Designing an antibody against a Ruminococcus phosphopantetheine attachment site

One serine, perched at the start of a helix, marks out this surface. The target is a phosphopantetheine attachment site from Ruminococcus, and the binder is an antibody Fv. Every structure and binding outcome here comes from computation, with nothing measured.

Target sequence: MNTQLQQEIRQLWCDNLGCPTAEEADNYFVCGGTSISAIRLLSAIRDQLGVTLDYTELFEYQTLEALSRRIAAALTAKEEAV

Starting antibody: VH: QVQLVQSGAEVKKPGSSVKVSCKASGGVSDDLVISWVRQAPGQGLEWMGWIHVIDGITNYAQKFQGRVIITADESSNTAYMELNSLKSEDTAVYYCAKFEEDRDPETGRYFDVILVIWGQGTMVTVSS VL: DIVLTQTPLSLPVSLGDQASISCRSSQSLVDPNGNTNLHWYLQKPGQSPKLLIYKVSNRASGVPDRFSGSGSGTDFTLKISRVEAEDLGVYFCSQNLQPLDFTFGAGTKLELK

Computed backbone of the complex, before any changes:
């Protein structure tokens, strides 16, 4: 996963939660994420990164690191399906 | 106070589709989430899925994946639930319900409160 | 999947009785924030379900003090200290440990003897 993508994902996360910084091991729901804020995060990921995740995946990939890896994998799969 | 008003009762044949509407009014926020829940006669409640109205993000219960399509019209705060390939087992009252977050008065943080406001229900009868 | 088991399925009472309804979850309903995601609904005949209690013990707006919820982990109880005619109907417990992914108990019918 490239540095640009990592920075973009971190920014979406931080904007969503209203926090200035985030650690890779941070858990979204422990950090104050809710059902509704999670939906807004999915929307931002779709609109800005072109990745559509199922809502349930936020409960599988709850850390910044896990979510980032999942997004990177989705982008790779999308490029291969062209 | 938000109110949910659903479309009227429907009688359908097996194999057809039904589309039920749910209009929200009365101080609706841009974070409106509408869930769909059904209840077969004399039975319990079954969650089907939800939609976040402003952006169209959905989630479906596994049982209904592939048969249910939930959509919304943001401009009218109306959600729709379409159930395809109807069977007699789909005879039920279909409810929409609004998901609501609540605020902890001590911390000021928002956290989930579940289905608070329910529509009046829409009876869908599937018979040959 | 999380299974909610309600007991009893039918609870005959006289007005003024105490009533107690049990809900057991197949797994813990505690989320990462420490909230326990167990809720109670009442459905009166011919009506939509109405939220009574959320997150185990919190009464929804307008719910009388005679309703109380308790429990932890996997075992939960709804109590009605003095049953009134308006309390008759079917009580459902519900969970959404994964937020917005709901399941419901089979219901307990509170009815007159």
């Amino acid at each position: 996963m490239n540095t640009q993508l990592q920075q973009e994902i971190r920014q979406l996360w931080c904007d969503n939660l209203g926090c200035p910084t985030a650690e890779e091991a941070d858990n979204y729901f422990v950090c104050g994420g809710t059902s509704i804020s999670a939906i807004r995060l999915l929307s931002a990921i779709r609109d800005q990164l072109g990745v559509t995740l199922d809502y349930t995946e936020l409960f599988e990939y709850q850390t910044l690191e896990a979510l980032s890896r999942r997004i990177a994998a989705a982008l790779t799969a999308k490029e291969e399906a062209v | 106070q938000v109110q949910l008003v659903q479309s009227g009762a429907e009688v359908k044949k097996p194999g057809s589709s039904v589309k039920v509407s749910c209009k929200a009014s009365g101080g609706v926020s841009d974070d409106l989430v509408i869930s769909w829940v059904r209840q077969a006669p004399g039975q319990g409640l079954e969650w089907m899925g939800w939609i976040h109205v402003i952006d169209g993000i959905t989630n479906y219960a596994q049982k209904f994946q592939g048969r249910v399509i939930i959509t919304a019209d943001e401009s009218s705060n109306t959600a729709y639930m379409e159930l395809n390939s109807l069977k007699s087992e789909d005879t039920a009252v279909y409810y929409c319900a609004k998901f609501e977050e609540d605020r902890d008065p001590e911390t000021g943080r928002y956290f989930d409160v579940i289905l608070v406001i329910w529509g009046q229900g829409t009876m869908v009868t599937v018979s040959s | 999947d999380i299974v909610l088991t309600q007991t009893p399925l039918s609870l005959p009472v006289s007005l003024g009785d105490q009533a107690s309804i049990s809900c057991r979850s197949s797994q813990s309903l505690v989320d990462p924030n420490g909230n326990t995601n167990l809720h109670w609904y009442l459905q009166k005949p011919g009506q939509s379900p109405k939220l009574l209690i959320y997150k185990v013990s919190n009464r929804a707006s307008g719910v009388p003090d005679r309703f109380s919820g308790s429990g932890s982990g996997t075992d939960f109880t709804l109590k009605i200290s003095r049953v009134e005619a308006e309390d008759l109907g079917v009580y459902f417990c519900s969970q959404n440990l994964q937020p917005l992914d709901f399941t419901f108990g089979a219901g307990t019918k509170l009815e007159l003897k």

Numbering runs sequentially along each chain. The serine is target S35, which heavy-chain D112 hydrogen-bonds. Nearby, heavy-chain D31 forms a salt bridge with target R40, while CDR-H2 and CDR-L3 cover target I39, Y55 and F59. Each mutant is compared with the parent sequence, meaning the best design so far.

With heavy-chain R109E, the interaction with the target is predicted to be essentially unaffected. This CDR-H3 arginine only grazes target V30, C31 and G32, and glutamate makes no lasting contact. So loose an attachment may explain why reversing the charge matters little. The parent sequence stays.

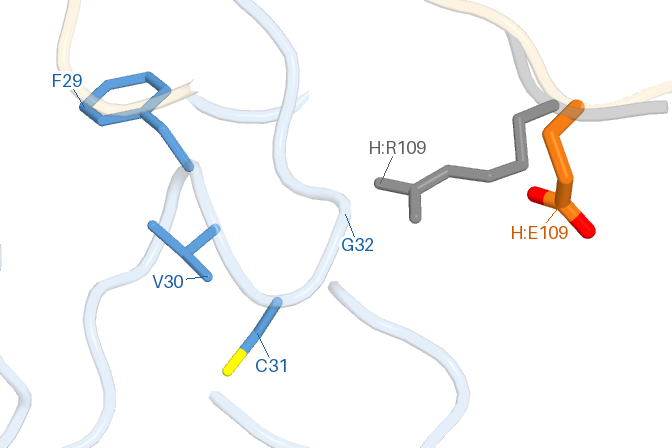
Heavy-chain R109E near target F29, V30, C31 and G32, with the old side chain gray, the new one orange and target residues blue. Here and below, any dashes link polar atoms that lie close in one sampled model; a bond that most other predictions lack is treated as absent in the text.

Here's my read on heavy-chain N59H: probably no real difference in predicted affinity. In CDR-H2, asparagine rests against target Y55, while histidine finds no stable partner. That contact appears dispensable, and the swap is not kept.

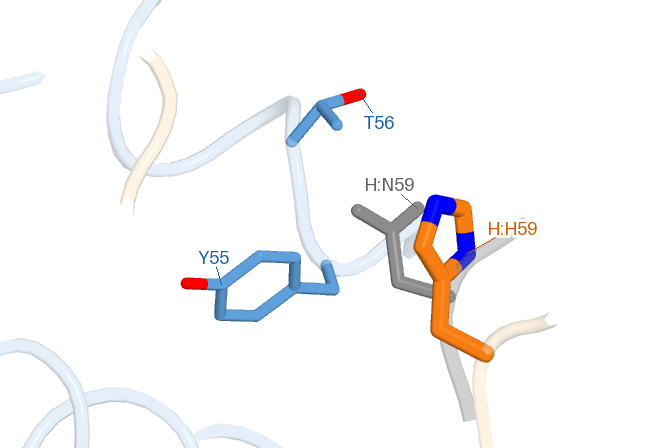
Heavy-chain N59H beside target Y55 and T56.

In simulations of the complex, the light-chain Q98L mutant is predicted to bind more favorably than the parent sequence. Glutamine in CDR-L3 just brushes target F59, whereas leucine packs against it. A nonpolar side chain plausibly suits the aromatic ring better than an amide does. This mutant becomes the parent sequence.

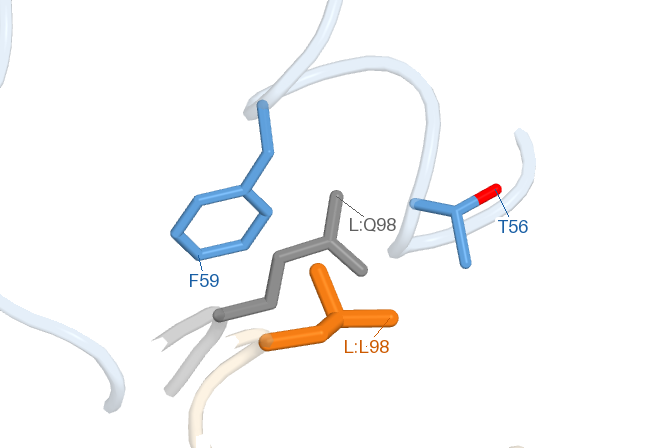
Light-chain Q98L beside target T56 and F59.

For heavy-chain D55L, the modelled interaction holds about steady. The CDR-H2 aspartate packs against and hydrogen-bonds target S43, and makes a backbone hydrogen bond to target R46. Leucine gives up both bonds but lies against target I39, R40 and S43. The extra packing may offset the lost polar contacts. Aspartate stays.

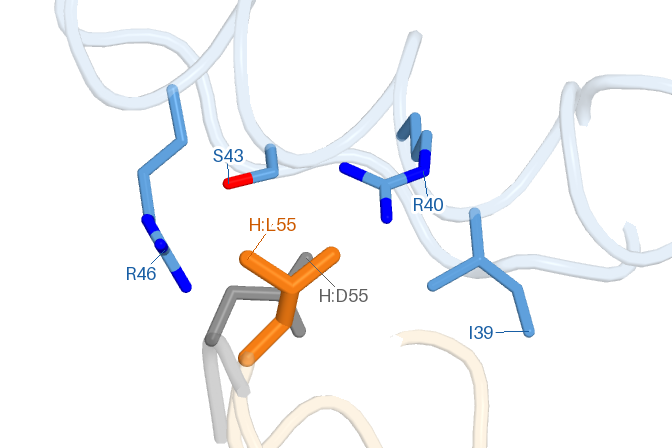
Heavy-chain D55L with target I39, R40, S43 and R46.

My read on heavy-chain E101D is a probable loss in predicted affinity. Glutamate in CDR-H3 hydrogen-bonds target T34 and leans on target I36. Aspartate loses the bond and hardly reaches I36, although heavy-chain V113 now packs there. The charge is the same and the side chain one carbon shorter, so reach is the likely issue. The swap is dropped.

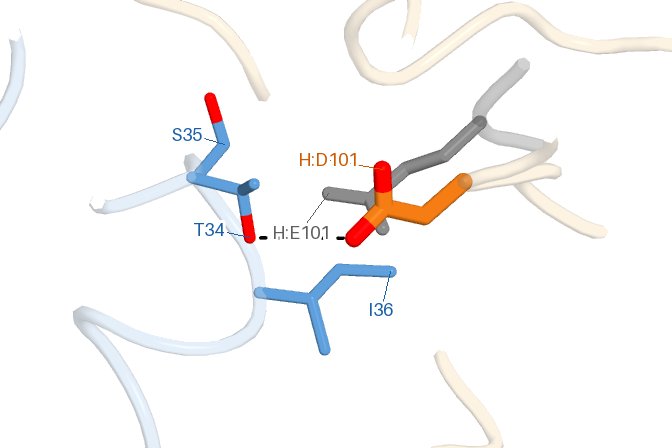
Heavy-chain E101D near target T34, S35 and I36.

The mutant combining heavy-chain R109I and light-chain P99V is predicted to bind less favorably than the parent sequence. Neither residue at heavy-chain 109 holds a contact. In CDR-L3, proline packs against target F59, and valine adds target Y55. Elsewhere, light-chain P32 gains packing with target F29, and heavy-chain D55 loses its packing with target S43. Proline may help shape its loop, but the swaps cannot be judged separately. Neither is kept.

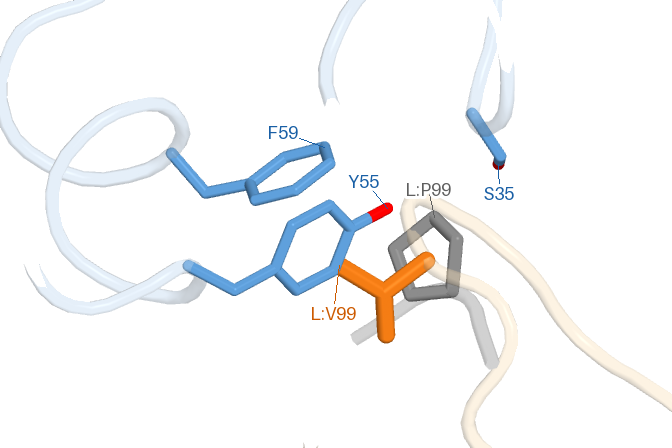
Light-chain P99V with target S35, Y55 and F59.

With heavy-chain F99N, the predicted interaction suffers. Both side chains at this CDR-H3 position only skim target I36, though heavy-chain D55 again stops packing against target S43. The direct contacts explain little; perhaps the large ring supports the surrounding loops. Phenylalanine stays.

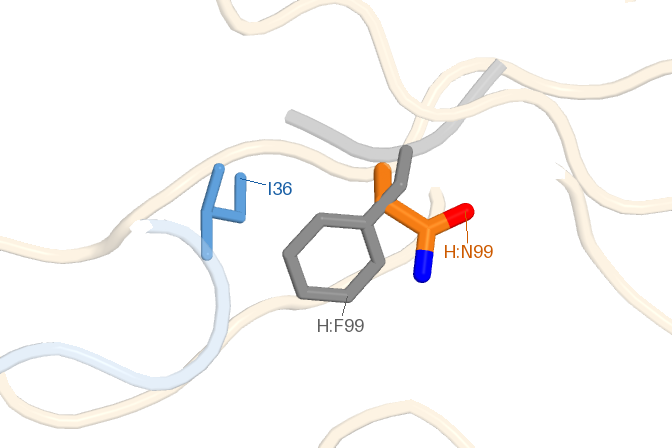
Heavy-chain F99N near target I36.

Here's my read on heavy-chain D31Y with heavy-chain R109V: probably a large loss in predicted affinity. In CDR-H1, tyrosine keeps aspartate's packing against target I36 and lies against target R40, but cannot form the salt bridge. Position 109 is unengaged before and after, while heavy-chain D55 loses its packing with target S43 and its backbone bond to target R46. The missing charge pair is a reasonable suspect, though it is not isolated. Both swaps are discarded.

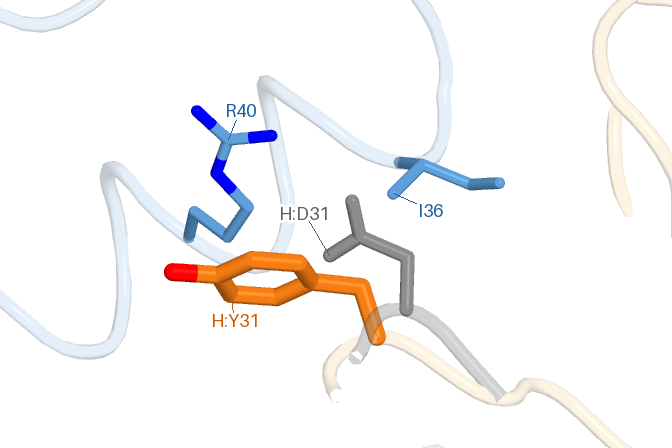
Heavy-chain D31Y with target I36 and R40.

In simulations, the mutant with heavy-chain D31K and light-chain L100T is predicted to bind far less favorably than the parent sequence. Lysine replaces the salt bridge with a positive charge close to target R40. In CDR-L3, leucine packs against target S35, I39 and Y55, whereas the smaller, polar threonine only brushes target Y55 and T56. Light-chain P99 picks up target Y55, but heavy-chain I57 comes away from target I39 and S43. Repulsion and lost packing could both contribute. The parent sequence stands.

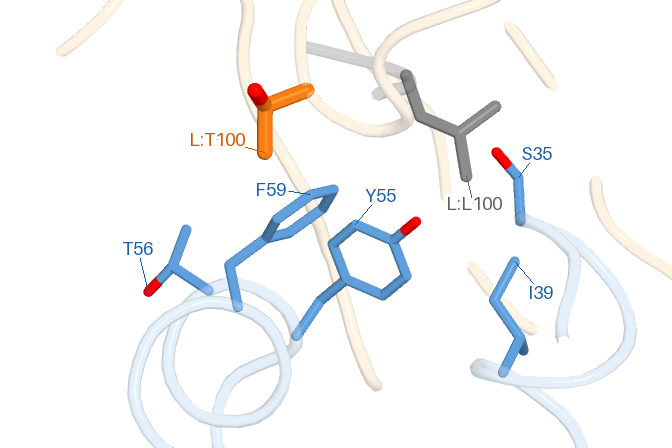
Light-chain L100T with target S35, I39, Y55, T56 and F59.

With heavy-chain D55Y and light-chain D101H, the computed interaction benefits. Tyrosine gives up the hydrogen bond to target S43, but packs against target R40 and S43 and retains the backbone bond to target R46. Light-chain 101, in CDR-L3, has no persistent contact with either side chain. A ring lying along the arginine could help, although the credit belongs to the pair, which enters the parent sequence.

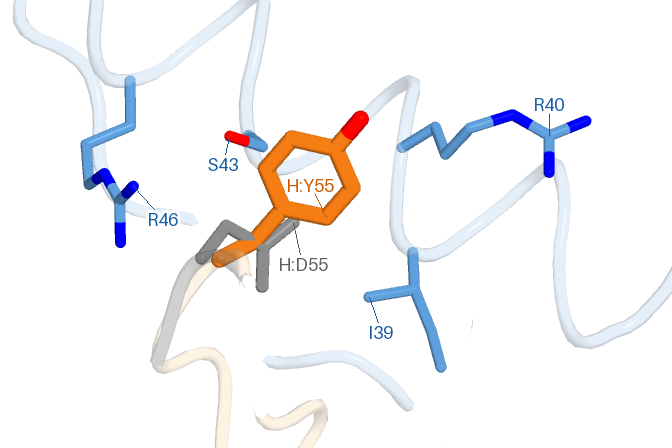
Heavy-chain D55Y with target I39, R40, S43 and R46.

My read on heavy-chain D31Y with heavy-chain R109T is that predicted affinity probably falls. Tyrosine packs against target I36, but the salt bridge to target R40 disappears. Threonine loses the arginine's faint touch on target V30, C31 and G32. Every mutant so far that removes this salt bridge is predicted to fare worse, which suggests it matters, though each carries a second swap. Neither change is adopted.

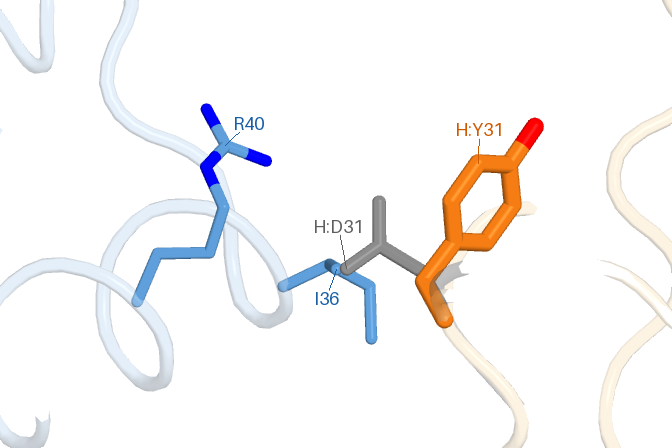
Heavy-chain D31Y beside target I36 and R40.

The heavy-chain W50I mutant is expected, from simulations, to bind far less favorably than the parent sequence. The CDR-H2 tryptophan spans target I39 and Y55, and isoleucine holds on to neither. Heavy-chain Y55 gains packing with target I39, and light-chain N33 gains packing and a backbone hydrogen bond with target F29, without making up the loss. Isoleucine is hydrophobic too, so the size and flat shape of the ring seem to be what count. Tryptophan stays.

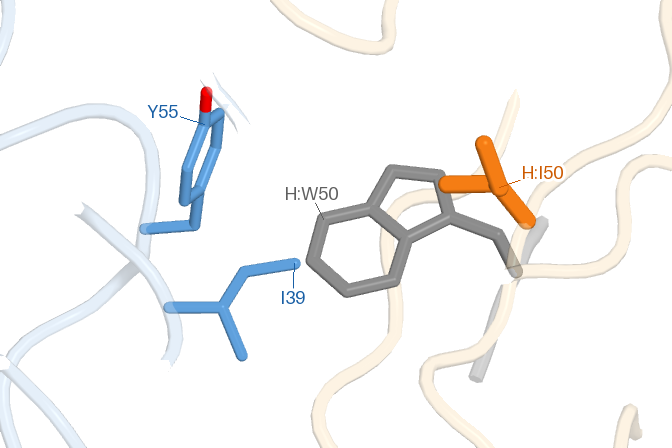
Heavy-chain W50I with target I39 and Y55.

With heavy-chain I54E, the modelled interaction benefits. Neither side chain at this CDR-H2 position has a steady target contact, but heavy-chain V33 and light-chain L100 both gain packing against target I39. The effect may be indirect, through how the loops settle, and the contacts do not establish its cause. The swap joins the parent sequence.

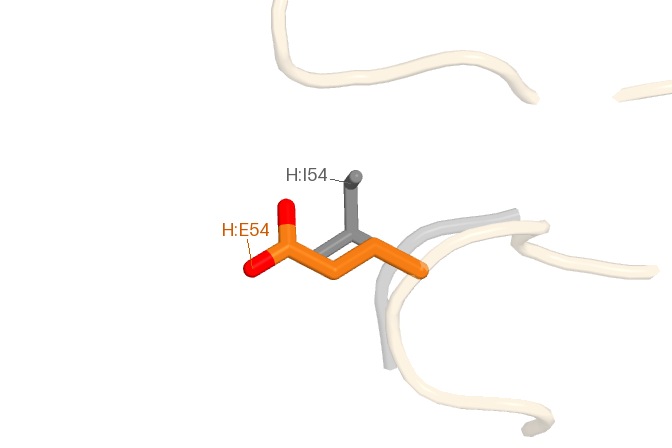
Heavy-chain I54E, with no target residue near enough to be drawn.

Here's my read on heavy-chain I114G with light-chain P32E: probably a gain in predicted affinity. Heavy-chain 114, in CDR-H3, makes no stable contact before or after. In CDR-L1, proline grazes target Q62, while glutamate grazes target N27, V30 and Q62. Such light contacts hardly explain the result, although both swaps could alter loop flexibility. Both are carried forward.

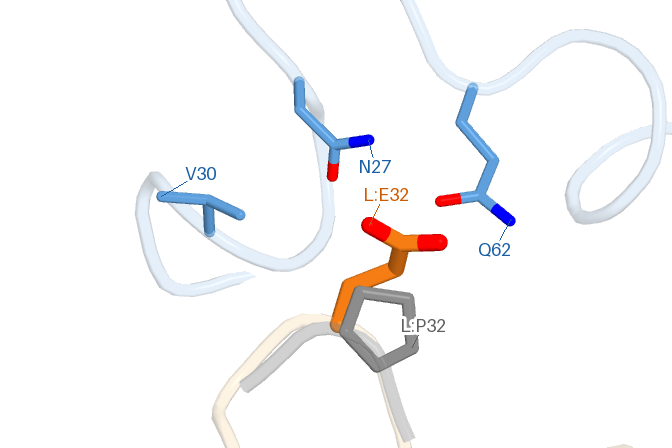
Light-chain P32E near target N27, V30 and Q62.

In simulations, the heavy-chain Y55H mutant is predicted to bind about as favorably as the parent sequence. Histidine loses tyrosine's packing against target R40 and gains a hydrogen bond to target S43, keeping the S43 packing and the backbone bond to target R46. As with leucine earlier, packing and hydrogen bonding appear to trade off here. Tyrosine stays.

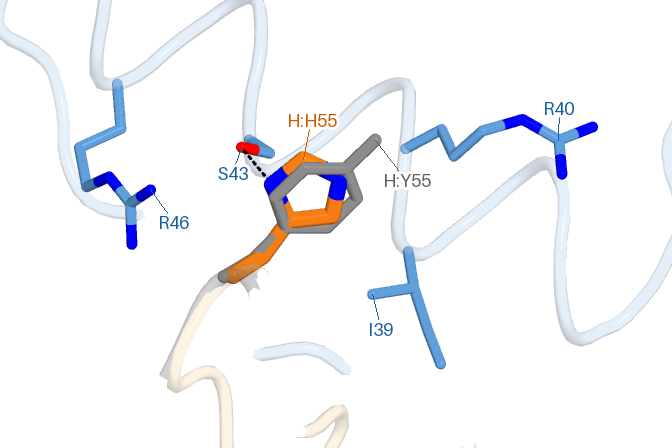
Heavy-chain Y55H with target I39, R40, S43 and R46.

The best design overall carries heavy-chain I54E, D55Y and I114G, and light-chain P32E, Q98L and D101H. It is predicted to bind far better than the starting antibody, with a confidently modelled interface.

Final antibody: VH: QVQLVQSGAEVKKPGSSVKVSCKASGGVSDDLVISWVRQAPGQGLEWMGWIHVEYGITNYAQKFQGRVIITADESSNTAYMELNSLKSEDTAVYYCAKFEEDRDPETGRYFDVGLVIWGQGTMVTVSS VL: DIVLTQTPLSLPVSLGDQASISCRSSQSLVDENGNTNLHWYLQKPGQSPKLLIYKVSNRASGVPDRFSGSGSGTDFTLKISRVEAEDLGVYFCSQNLLPLHFTFGAGTKLELK

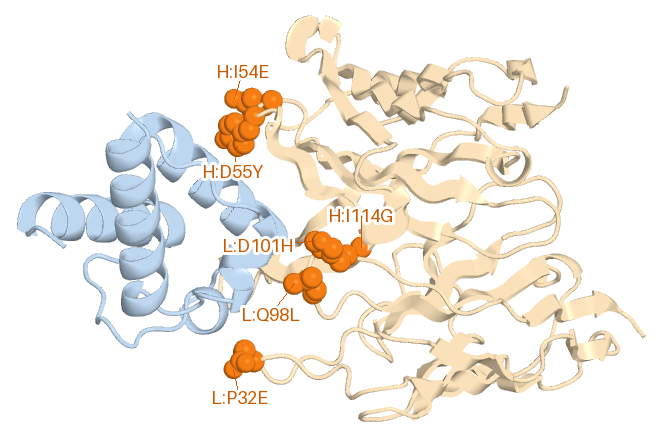
The whole final complex, with the target pale blue, the binder pale orange and side chains that differ from the start as orange spheres.

The predictions favor nonpolar cover over target I39, Y55 and F59: a broad aromatic ring at heavy-chain 50, leucine at light-chain 98, and probably the existing proline and leucine at light-chain 99 and 100. Near target I36, they favor keeping phenylalanine at heavy-chain 99.

They also favor acidic side chains along the helix that begins at target S35. Heavy-chain D31 pairs with target R40, and heavy-chain E101 reaches target T34 and, in the final model, R40 too. Heavy-chain D112 holds the serine itself, though no mutant tests it. Heavy-chain 55, facing target S43, is more permissive, with tyrosine and histidine faring alike.

What the predictions discourage is trading the aromatic rings at heavy-chain 50 and 99 for smaller side chains or shortening heavy-chain E101. On the less certain evidence of paired swaps, they also argue against facing target R40 with a neutral or positive residue at heavy-chain 31.